# A minibinder against a Marinilabiliales host attachment protein

The surface we are looking at lies near the C-terminal end of a host attachment protein from Marinilabiliales. It runs from a strand through a loop into a helix, then out along the tail of the chain, mixing acidic side chains with hydrophobic ones. Over it sits a helical minibinder of 88 residues.

Here is the target: MKISKKKLGVWMDHTIAHIIEINKNTITSKTIESLSLQGENQNFGKDESLKHNTEKGELSEFFKRLREVIKDYSEVILFGPTNAKIELHNLLKEDSHFNNIKIDTETADNLTENQMHAFVKEHFENNINCI

And here is the starting binder: MSERYKKYRAKARQAARYGGLANMMERIARHLAREHGDDPRYAEVRRRFEALIREARRVPAGDRPARRRVHRRALRILDEYERIEAAQ

Modelled complex:
């Protein structure tokens, strides 16, 4: 387990997440996409019940992948235009492995990658934890 | 300038730039209401802030000039809160 002061930003909706890691003078980023985004509607001709269950499984796997990333950080900001960040945050609150990780959420527009980087940098540099 | 008001201004600027300004202003207003309670010195500025928040919720997502105008007015309201507090 890494015990570090590493800081993470995650811009997300229900289908894609931009993972933005900040180390003092370095910003690195990558994306994680749900299977729904990668192969949307692969169930042509199937009933709505089967299609709906497949979409739920894809979202659950997407959140599981994000959880595996988040566990290695001490402070995390989840942001984005939909309530996906709230859903993920609620899931993480139920897991005691995340008790020592400070996780905040903020509403944000659909942003460019450069805007996402700027948001994350400003968030952690302003040291605003509760408002 | 108080550190608390610096934080409020920073969060409002962030929201004006990246989205969610009305929600952020409402969170700030709730903090200020808890800090000042029913103190009549803040009654008028609180009414103005609440009205601005309602206006902000009606601003269309793509109307950046309107968002900027709301942000500037929010900063002036925060200036007034801070001025009243400093005069205590």
């Amino acid at each position: 387990m890494k015990i570090s002061k590493k800081k993470l930003g995650v811009w997300m909706d229900h289908t894609i997440a931009h993972i933005i890691e900040i180390n003092k003078n370095t910003i690195t980023s990558k994306t994680i996409e749900s299977l729904s985004l990668q192969g949307e509607n692969q169930n042509f001709g199937k009933d709505e019940s089967l299609k709906h269950n497949t979409e739920k499984g894809e979202l659950s796997e997407f959140f599981k992948r994000l959880r595996e990333v988040i566990k290695d950080y001490s402070e995390v900001i989840l942001f984005g235009p939909t309530n996906a960040k709230i859903e993920l945050h609620n899931l993480l609150k139920e897991d005691s492995h995340f008790n020592n990780i400070k996780i905040d959420t903020e509403t944000a527009d659909n942003l460019t990658e450069n805007q996402m980087h700027a948001f994350v940098k400003e968030h952690f540099e302003n040291n605003i934890n509760c408002i | 300038m108080s550190e608390r008001y610096k934080k409020y201004r920073a969060k409002a600027r962030q929201a004006a730039r990246y989205g969610g300004l009305a929600n952020m202003m409402e969170r700030i207003a709730r903090h200020l209401a808890r800090e000042h309670g029913d103190d009549p010195r803040y009654a008028e500025v609180r009414r103005r802030f609440e009205a601005l928040i309602r206006e902000a919720r009606r601003v269309p997502a793509g109307d950046r000039p309107a968002r900027r105008r709301v942000h500037r007015r929010a900063l002036r309201i925060l200036d007034e809160y801070e001025r009243i507090e400093a005069a205590q």

All the structures and binding effects that follow come from computation, and none has been measured.

At the start, the binder's Tyr18 rests among the target's Leu111, Ala118, Phe119 and Glu122. Lys11, Arg17, Arg27 and Arg67 of the binder pair with target acids, while residues from its first two helices gather around the target's Ile131. Every swap is made in the binder, and each mutant is compared with the best design so far, which we call the baseline.

## The target's helix and the loops beside it

We begin with p.Ala10Phe, in the binder's first helix, which is expected to enhance affinity. The alanine only grazes the target's Ile128, whereas the phenylalanine reaches Glu122, Asn126 and Ile128. The ring probably covers surface that a methyl group leaves open. This mutant becomes the baseline.

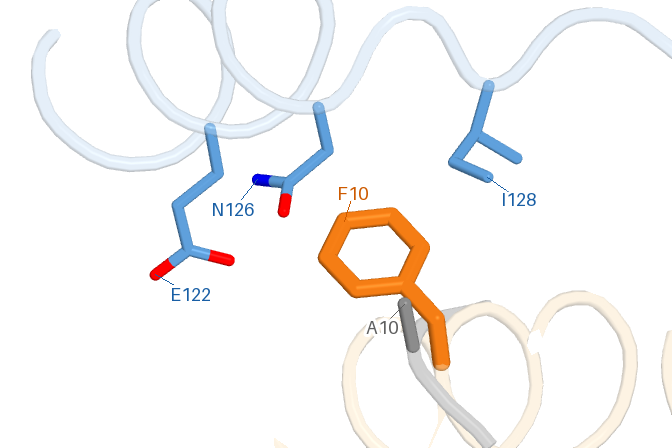
Here is p.Ala10Phe beside the target's Glu122, Asn126 and Ile128, with the old side chain gray, the new one orange and the target's residues blue. Dashes in these pictures mark polar contacts in a single prediction; the text counts only contacts that most of the models share.

Pairing p.Tyr18Phe with p.Arg67Gln is expected to reduce affinity. Phe18 keeps the backbone hydrogen bond to the target's Asp109 and the packing on Leu111, Gln115, Ala118 and Phe119, but without a hydroxyl it loses Glu122. In the fourth helix, neutral Gln67 gives up the salt bridge to Asp109. Either loss could matter, and neither swap is kept.

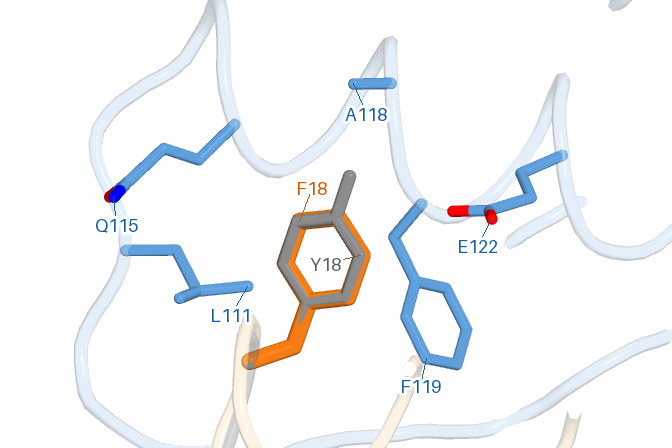
The swap p.Tyr18Phe is shown with the target's Leu111, Gln115, Ala118, Phe119 and Glu122.

With p.Gly19Asn and p.Arg27Leu together, predicted affinity falls sharply. The mutant cannot be placed reliably on the target, so we reason from the old contacts. Gly19 sits in a binder loop that skims the target's Thr107, Ala108 and Asp109, where a side chain may not fit. Arg27, in the second helix, has a salt bridge to Glu106 that leucine cannot make.

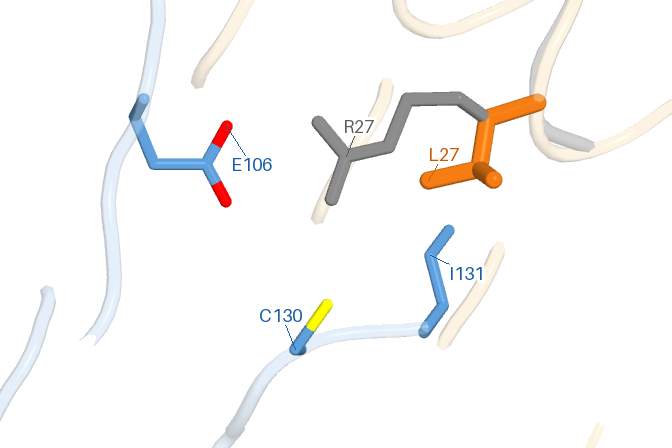
Laid onto the baseline's pose, p.Arg27Leu appears with the target's Glu106, Cys130 and Ile131.

Next come p.Phe10Trp and p.Tyr18Trp, a combination expected to reduce affinity greatly. No dependable binding mode emerges. Both old rings already lie against the target, around Ile128 and Phe119 respectively, so the larger indole may be too bulky at one site or both.

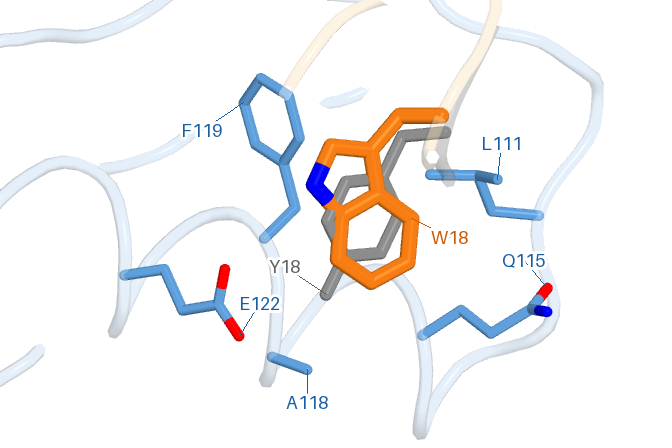
This view shows p.Tyr18Trp with the target's Leu111, Gln115, Ala118, Phe119 and Glu122.

On its own, p.Tyr18Asn also brings a steep drop in expected affinity. The binder's placement is again uncertain, but here a single swap is responsible. Asparagine can form hydrogen bonds, yet it is short and polar, and it presumably cannot replace a ring spread across the target's Leu111, Ala118 and Phe119.

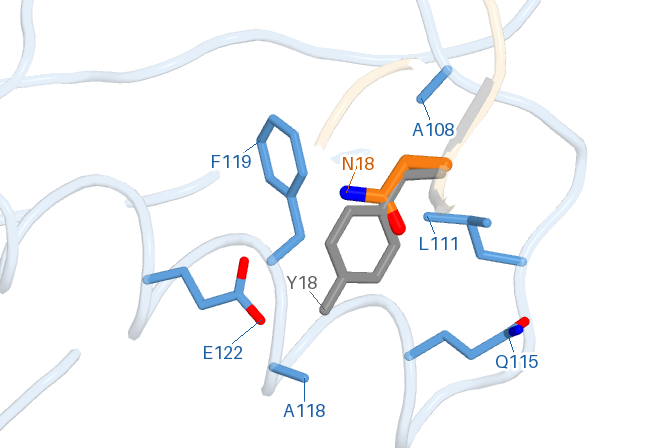
The swap p.Tyr18Asn, overlaid on the baseline's pose, is drawn among the target's Ala108, Leu111, Gln115, Ala118, Phe119 and Glu122.

Now p.Tyr18Phe returns alongside p.Asn23Asp, and the mutant is expected to enhance affinity. As before, Phe18 keeps its hydrophobic packing and backbone bond while losing the target's Glu122. Asp23, in the second helix, just brushes Thr107, as the asparagine does. Elsewhere, the binder's Lys7 and Arg27 gain hydrogen bonds to the backbone of the target's Asn129 and Ile131, respectively.

We cannot divide the credit, but the hydroxyl at position 18 looks dispensable, which casts suspicion on the earlier loss of Arg67. Both swaps join the baseline.

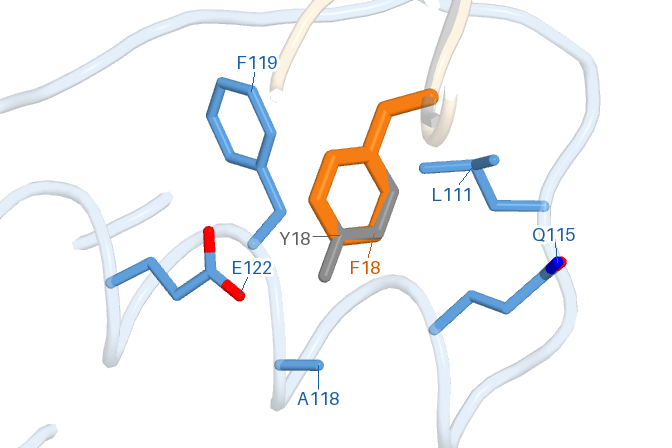
Here p.Tyr18Phe faces the target's Leu111, Gln115, Ala118, Phe119 and Glu122.

## Between the target's strand and helix

The mutant carrying p.Gln14Arg and p.Met24Lys is expected to reduce affinity. Gln14, in the first helix, packs on the target's Phe119. Arginine keeps that contact, adds packing on Glu122 and His123, hydrogen-bonds to His123 and forms a salt bridge with Glu106. Lys24, in the second helix, stays as marginal to the interface as the methionine.

However, the binder's Lys11 and Arg27 lose their bridges to Glu106, and Lys7 loses its bond to Asn129. Perhaps too many positive charges now crowd one carboxylate. The baseline stands.

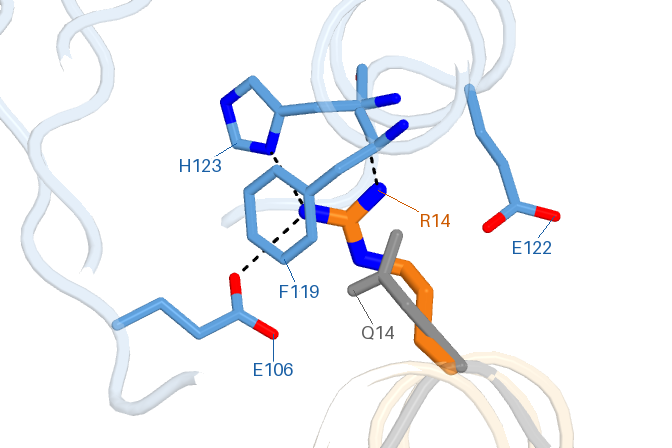
The swap p.Gln14Arg is drawn with the target's Glu106, Phe119, Glu122 and His123.

Combine p.Gln14Arg with p.Met25Ala, and predicted affinity rises. Arg14 again reaches the target's Glu106, Phe119 and His123, this time without costing the other Glu106 bridges. Position 25 has no lasting target contact as either residue. The binder's Asp23 now packs on and hydrogen-bonds to Thr107, and Arg27 trades its backbone partner Ile131 for Thr105. Lys7 lets go of Asn129, and Lys11 of Ile128.

A long, positive side chain plausibly suits this span between an acid and an aromatic ring, though Ala25 may contribute indirectly. We carry both forward.

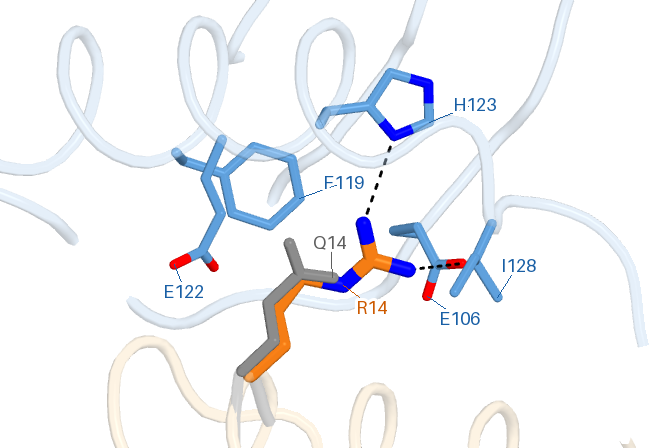
This close-up places p.Gln14Arg among the target's Glu106, Phe119, Glu122, His123 and Ile128.

## The target's tail and the edges of the interface

Together, p.Phe10Lys and p.His31Tyr are expected to reduce affinity substantially. The model finds no convincing arrangement for the complex. Lysine removes the ring lying on the target's Glu122, Asn126 and Ile128, while tyrosine enlarges a second-helix residue that packs on Ile131. Lost packing, crowding or both could be at work.

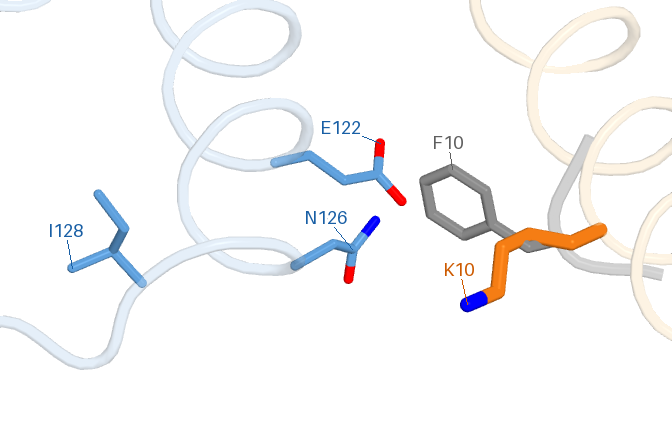
Here is p.Phe10Lys next to the target's Glu122, Asn126 and Ile128.

The pair p.Glu3Pro and p.Ile53Val is expected to enhance affinity. Neither position, in the first and third helices respectively, holds on to the target before or after, so the contacts offer no explanation. Proline is often comfortable at the start of a helix, and valine is a little smaller than isoleucine, so any benefit may come through the binder's own fold. This is our new baseline.

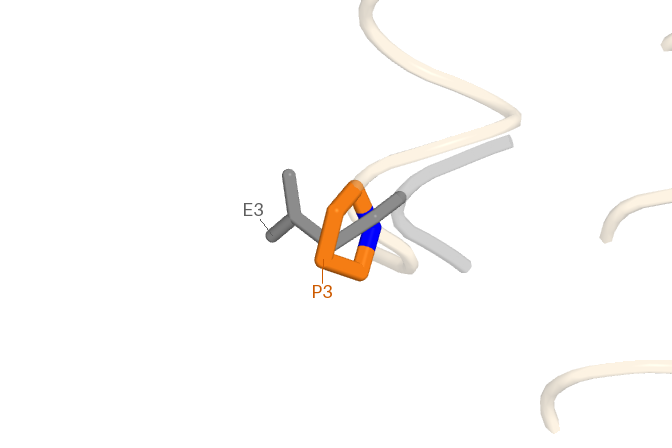
The swap p.Glu3Pro is shown, with no target residue near enough to draw.

For p.Met24Lys with p.Glu50Arg, the expectation is much weaker binding. Neither Met24 nor Glu50, in the third helix, has a persistent target contact in the baseline, and the mutant has no trustworthy pose. Both swaps make the binder more positive, which might disturb its fold, but the contacts do not settle the matter.

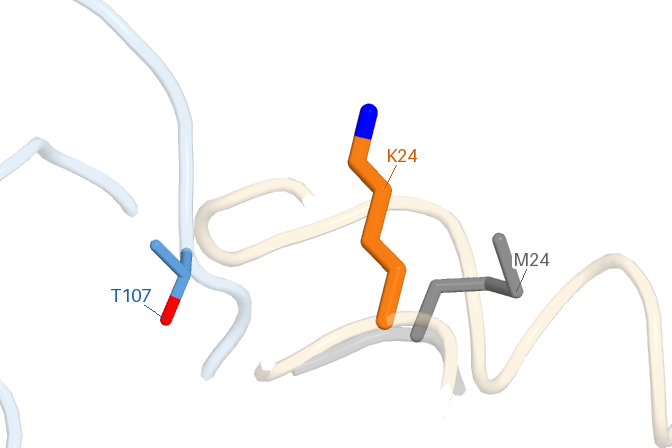
Superimposed on the baseline's pose, p.Met24Lys is seen near the target's Thr107.

Putting p.Arg13Glu together with p.Met24Lys is likewise expected to reduce affinity greatly. Position 13, in the first helix, stays off the target. Lys24 now packs on the target's Glu106, forms a salt bridge with it and hydrogen-bonds to the backbone of Thr107. Meanwhile the binder's Arg14 gains a bridge to Glu122 but loses its packing on Glu106 and its bond to His123, and Lys7 slips off Ile128.

So new contacts need not mean a better design. Every mutant with Lys24 has fallen behind its baseline, which makes that lysine suspect, although it never appears alone.

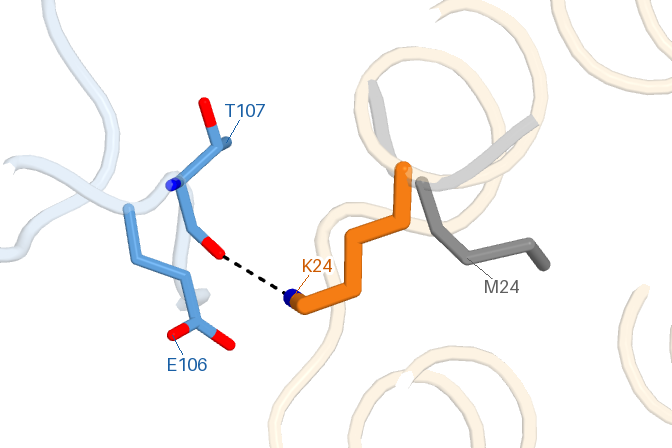
This view shows p.Met24Lys with the target's Glu106 and Thr107.

A large loss of affinity is predicted when p.Phe10Asp accompanies p.Gly19Lys. The complex has no well-defined geometry. Aspartate replaces a ring that now rests on the target's Asn126 and Asn129, and brings negative charge to an already acidic surface. Lysine puts a long side chain where glycine passes close to Thr107, Ala108 and Asp109. Either change could be costly.

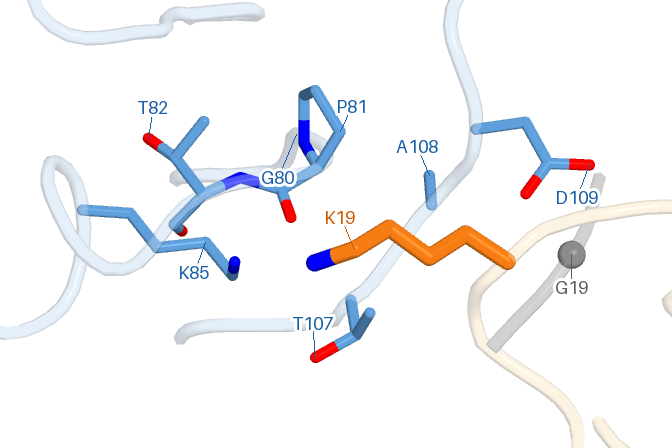
Set onto the baseline's pose, p.Gly19Lys is shown with the target's Pro81, Thr82, Lys85, Thr107, Ala108 and Asp109.

By itself, p.His31Val is expected to reduce affinity sharply. Valine still packs on the target's Ile131, but the surroundings shift. The binder's Lys7 leaves Ile131, Lys11 loses its bridge to Glu106, and Arg14 stops packing on that glutamate. New packing of Lys11 on Ile128, Met24 on Glu106 and Ile28 on Ile131 apparently does not compensate. Histidine's shape or polarity may help seat the target's tail, and a branched valine is also less suited to a helix.

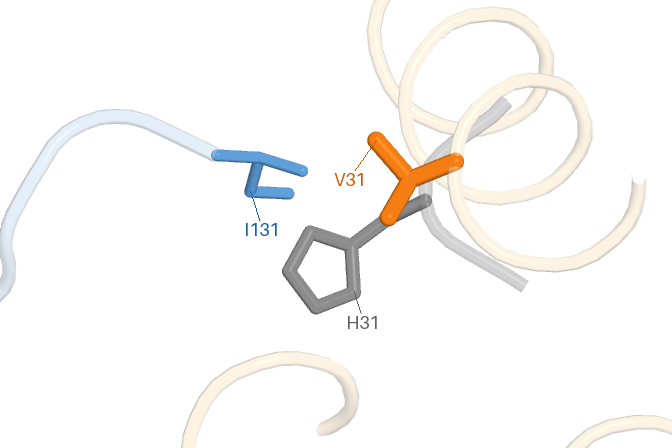
Here p.His31Val sits beside the target's Ile131.

## The acidic patch and the binder's fourth helix

With p.Lys11Gln and p.Arg67His, expected affinity goes down. Gln11 keeps its packing on the target's Ile131 but loses the bridge to Glu106, and His67 no longer holds Asp109. The binder's Phe10 and Arg14 make new contacts around Glu122, while Arg14 loses its hydrogen bond to His123 and Arg27 its bond to the Thr105 side chain. Removing charge partners from the target's acids is a likely cause, and it fits the earlier mutant lacking Arg67.

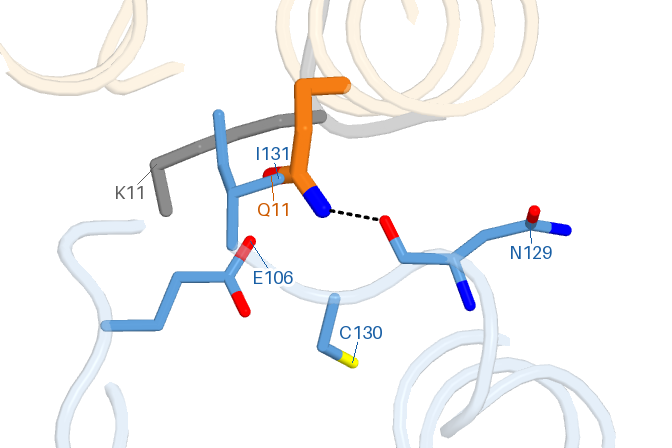
The swap p.Lys11Gln is drawn with the target's Glu106, Asn129, Cys130 and Ile131.

The single swap p.Ala74Leu, in the fourth helix, is expected to reduce affinity. Neither side chain keeps contact with the target. Even so, the binder's Lys7 loses its packing on Ile131 and Arg27 its bond to the backbone of Thr105, although Asp23 also moves away from the like-charged Glu106. The extra bulk may nudge the binder's helices, and the baseline stays as it is.

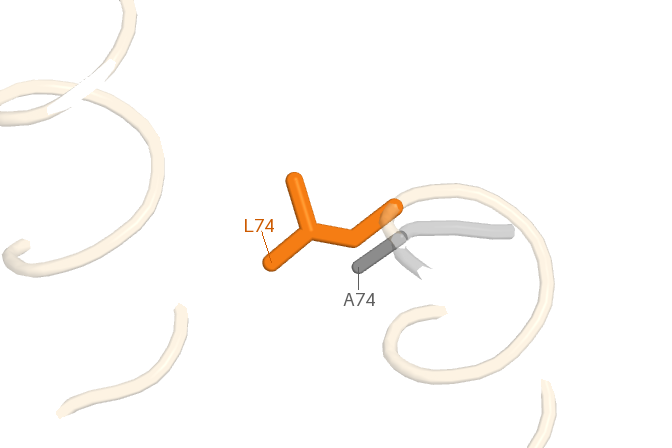
This close-up shows p.Ala74Leu, with no target residue within drawing range.

## What the surface asks of a binder

The best design overall carries p.Glu3Pro, p.Ala10Phe, p.Gln14Arg, p.Tyr18Phe, p.Asn23Asp, p.Met25Ala and p.Ile53Val. It is expected to enhance affinity greatly over the starting binder, and its interface is modelled with confidence.

Its sequence is: MSPRYKKYRFKARRAARFGGLADMAERIARHLAREHGDDPRYAEVRRRFEALVREARRVPAGDRPARRRVHRRALRILDEYERIEAAQ

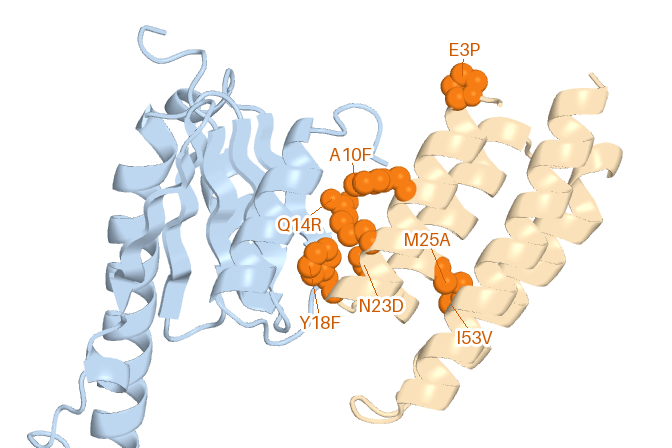
The whole final complex shows the target in pale blue and the binder in pale orange, with orange spheres marking side chains that differ from the start.

The predictions favor moderately sized aromatic rings at two binder positions: phenylalanine at 10 against the target's tail, and phenylalanine or tyrosine at 18 over Leu111, Ala118 and Phe119. They also favor keeping His31 against the target's Ile131, where the binder's Lys7, Tyr8 and Lys11 pack too.

Around these, the preferred designs meet the target's acids with long, positive side chains: Lys11, Arg14 and Arg27 for Glu106, Arg17 for Glu122, and Arg67 for Asp109. Asp23 lies against the target's Thr107, at the price of sitting near Glu106.

The clearest things to avoid are asparagine at binder position 18, valine at 31 and leucine at 74, each tested alone. On the weaker evidence of paired swaps, the predictions also disfavor tryptophan at the aromatic positions, a charge at 10, a side chain at 19, lysine at 24, and removing the positive side chains that meet Glu106 and Asp109.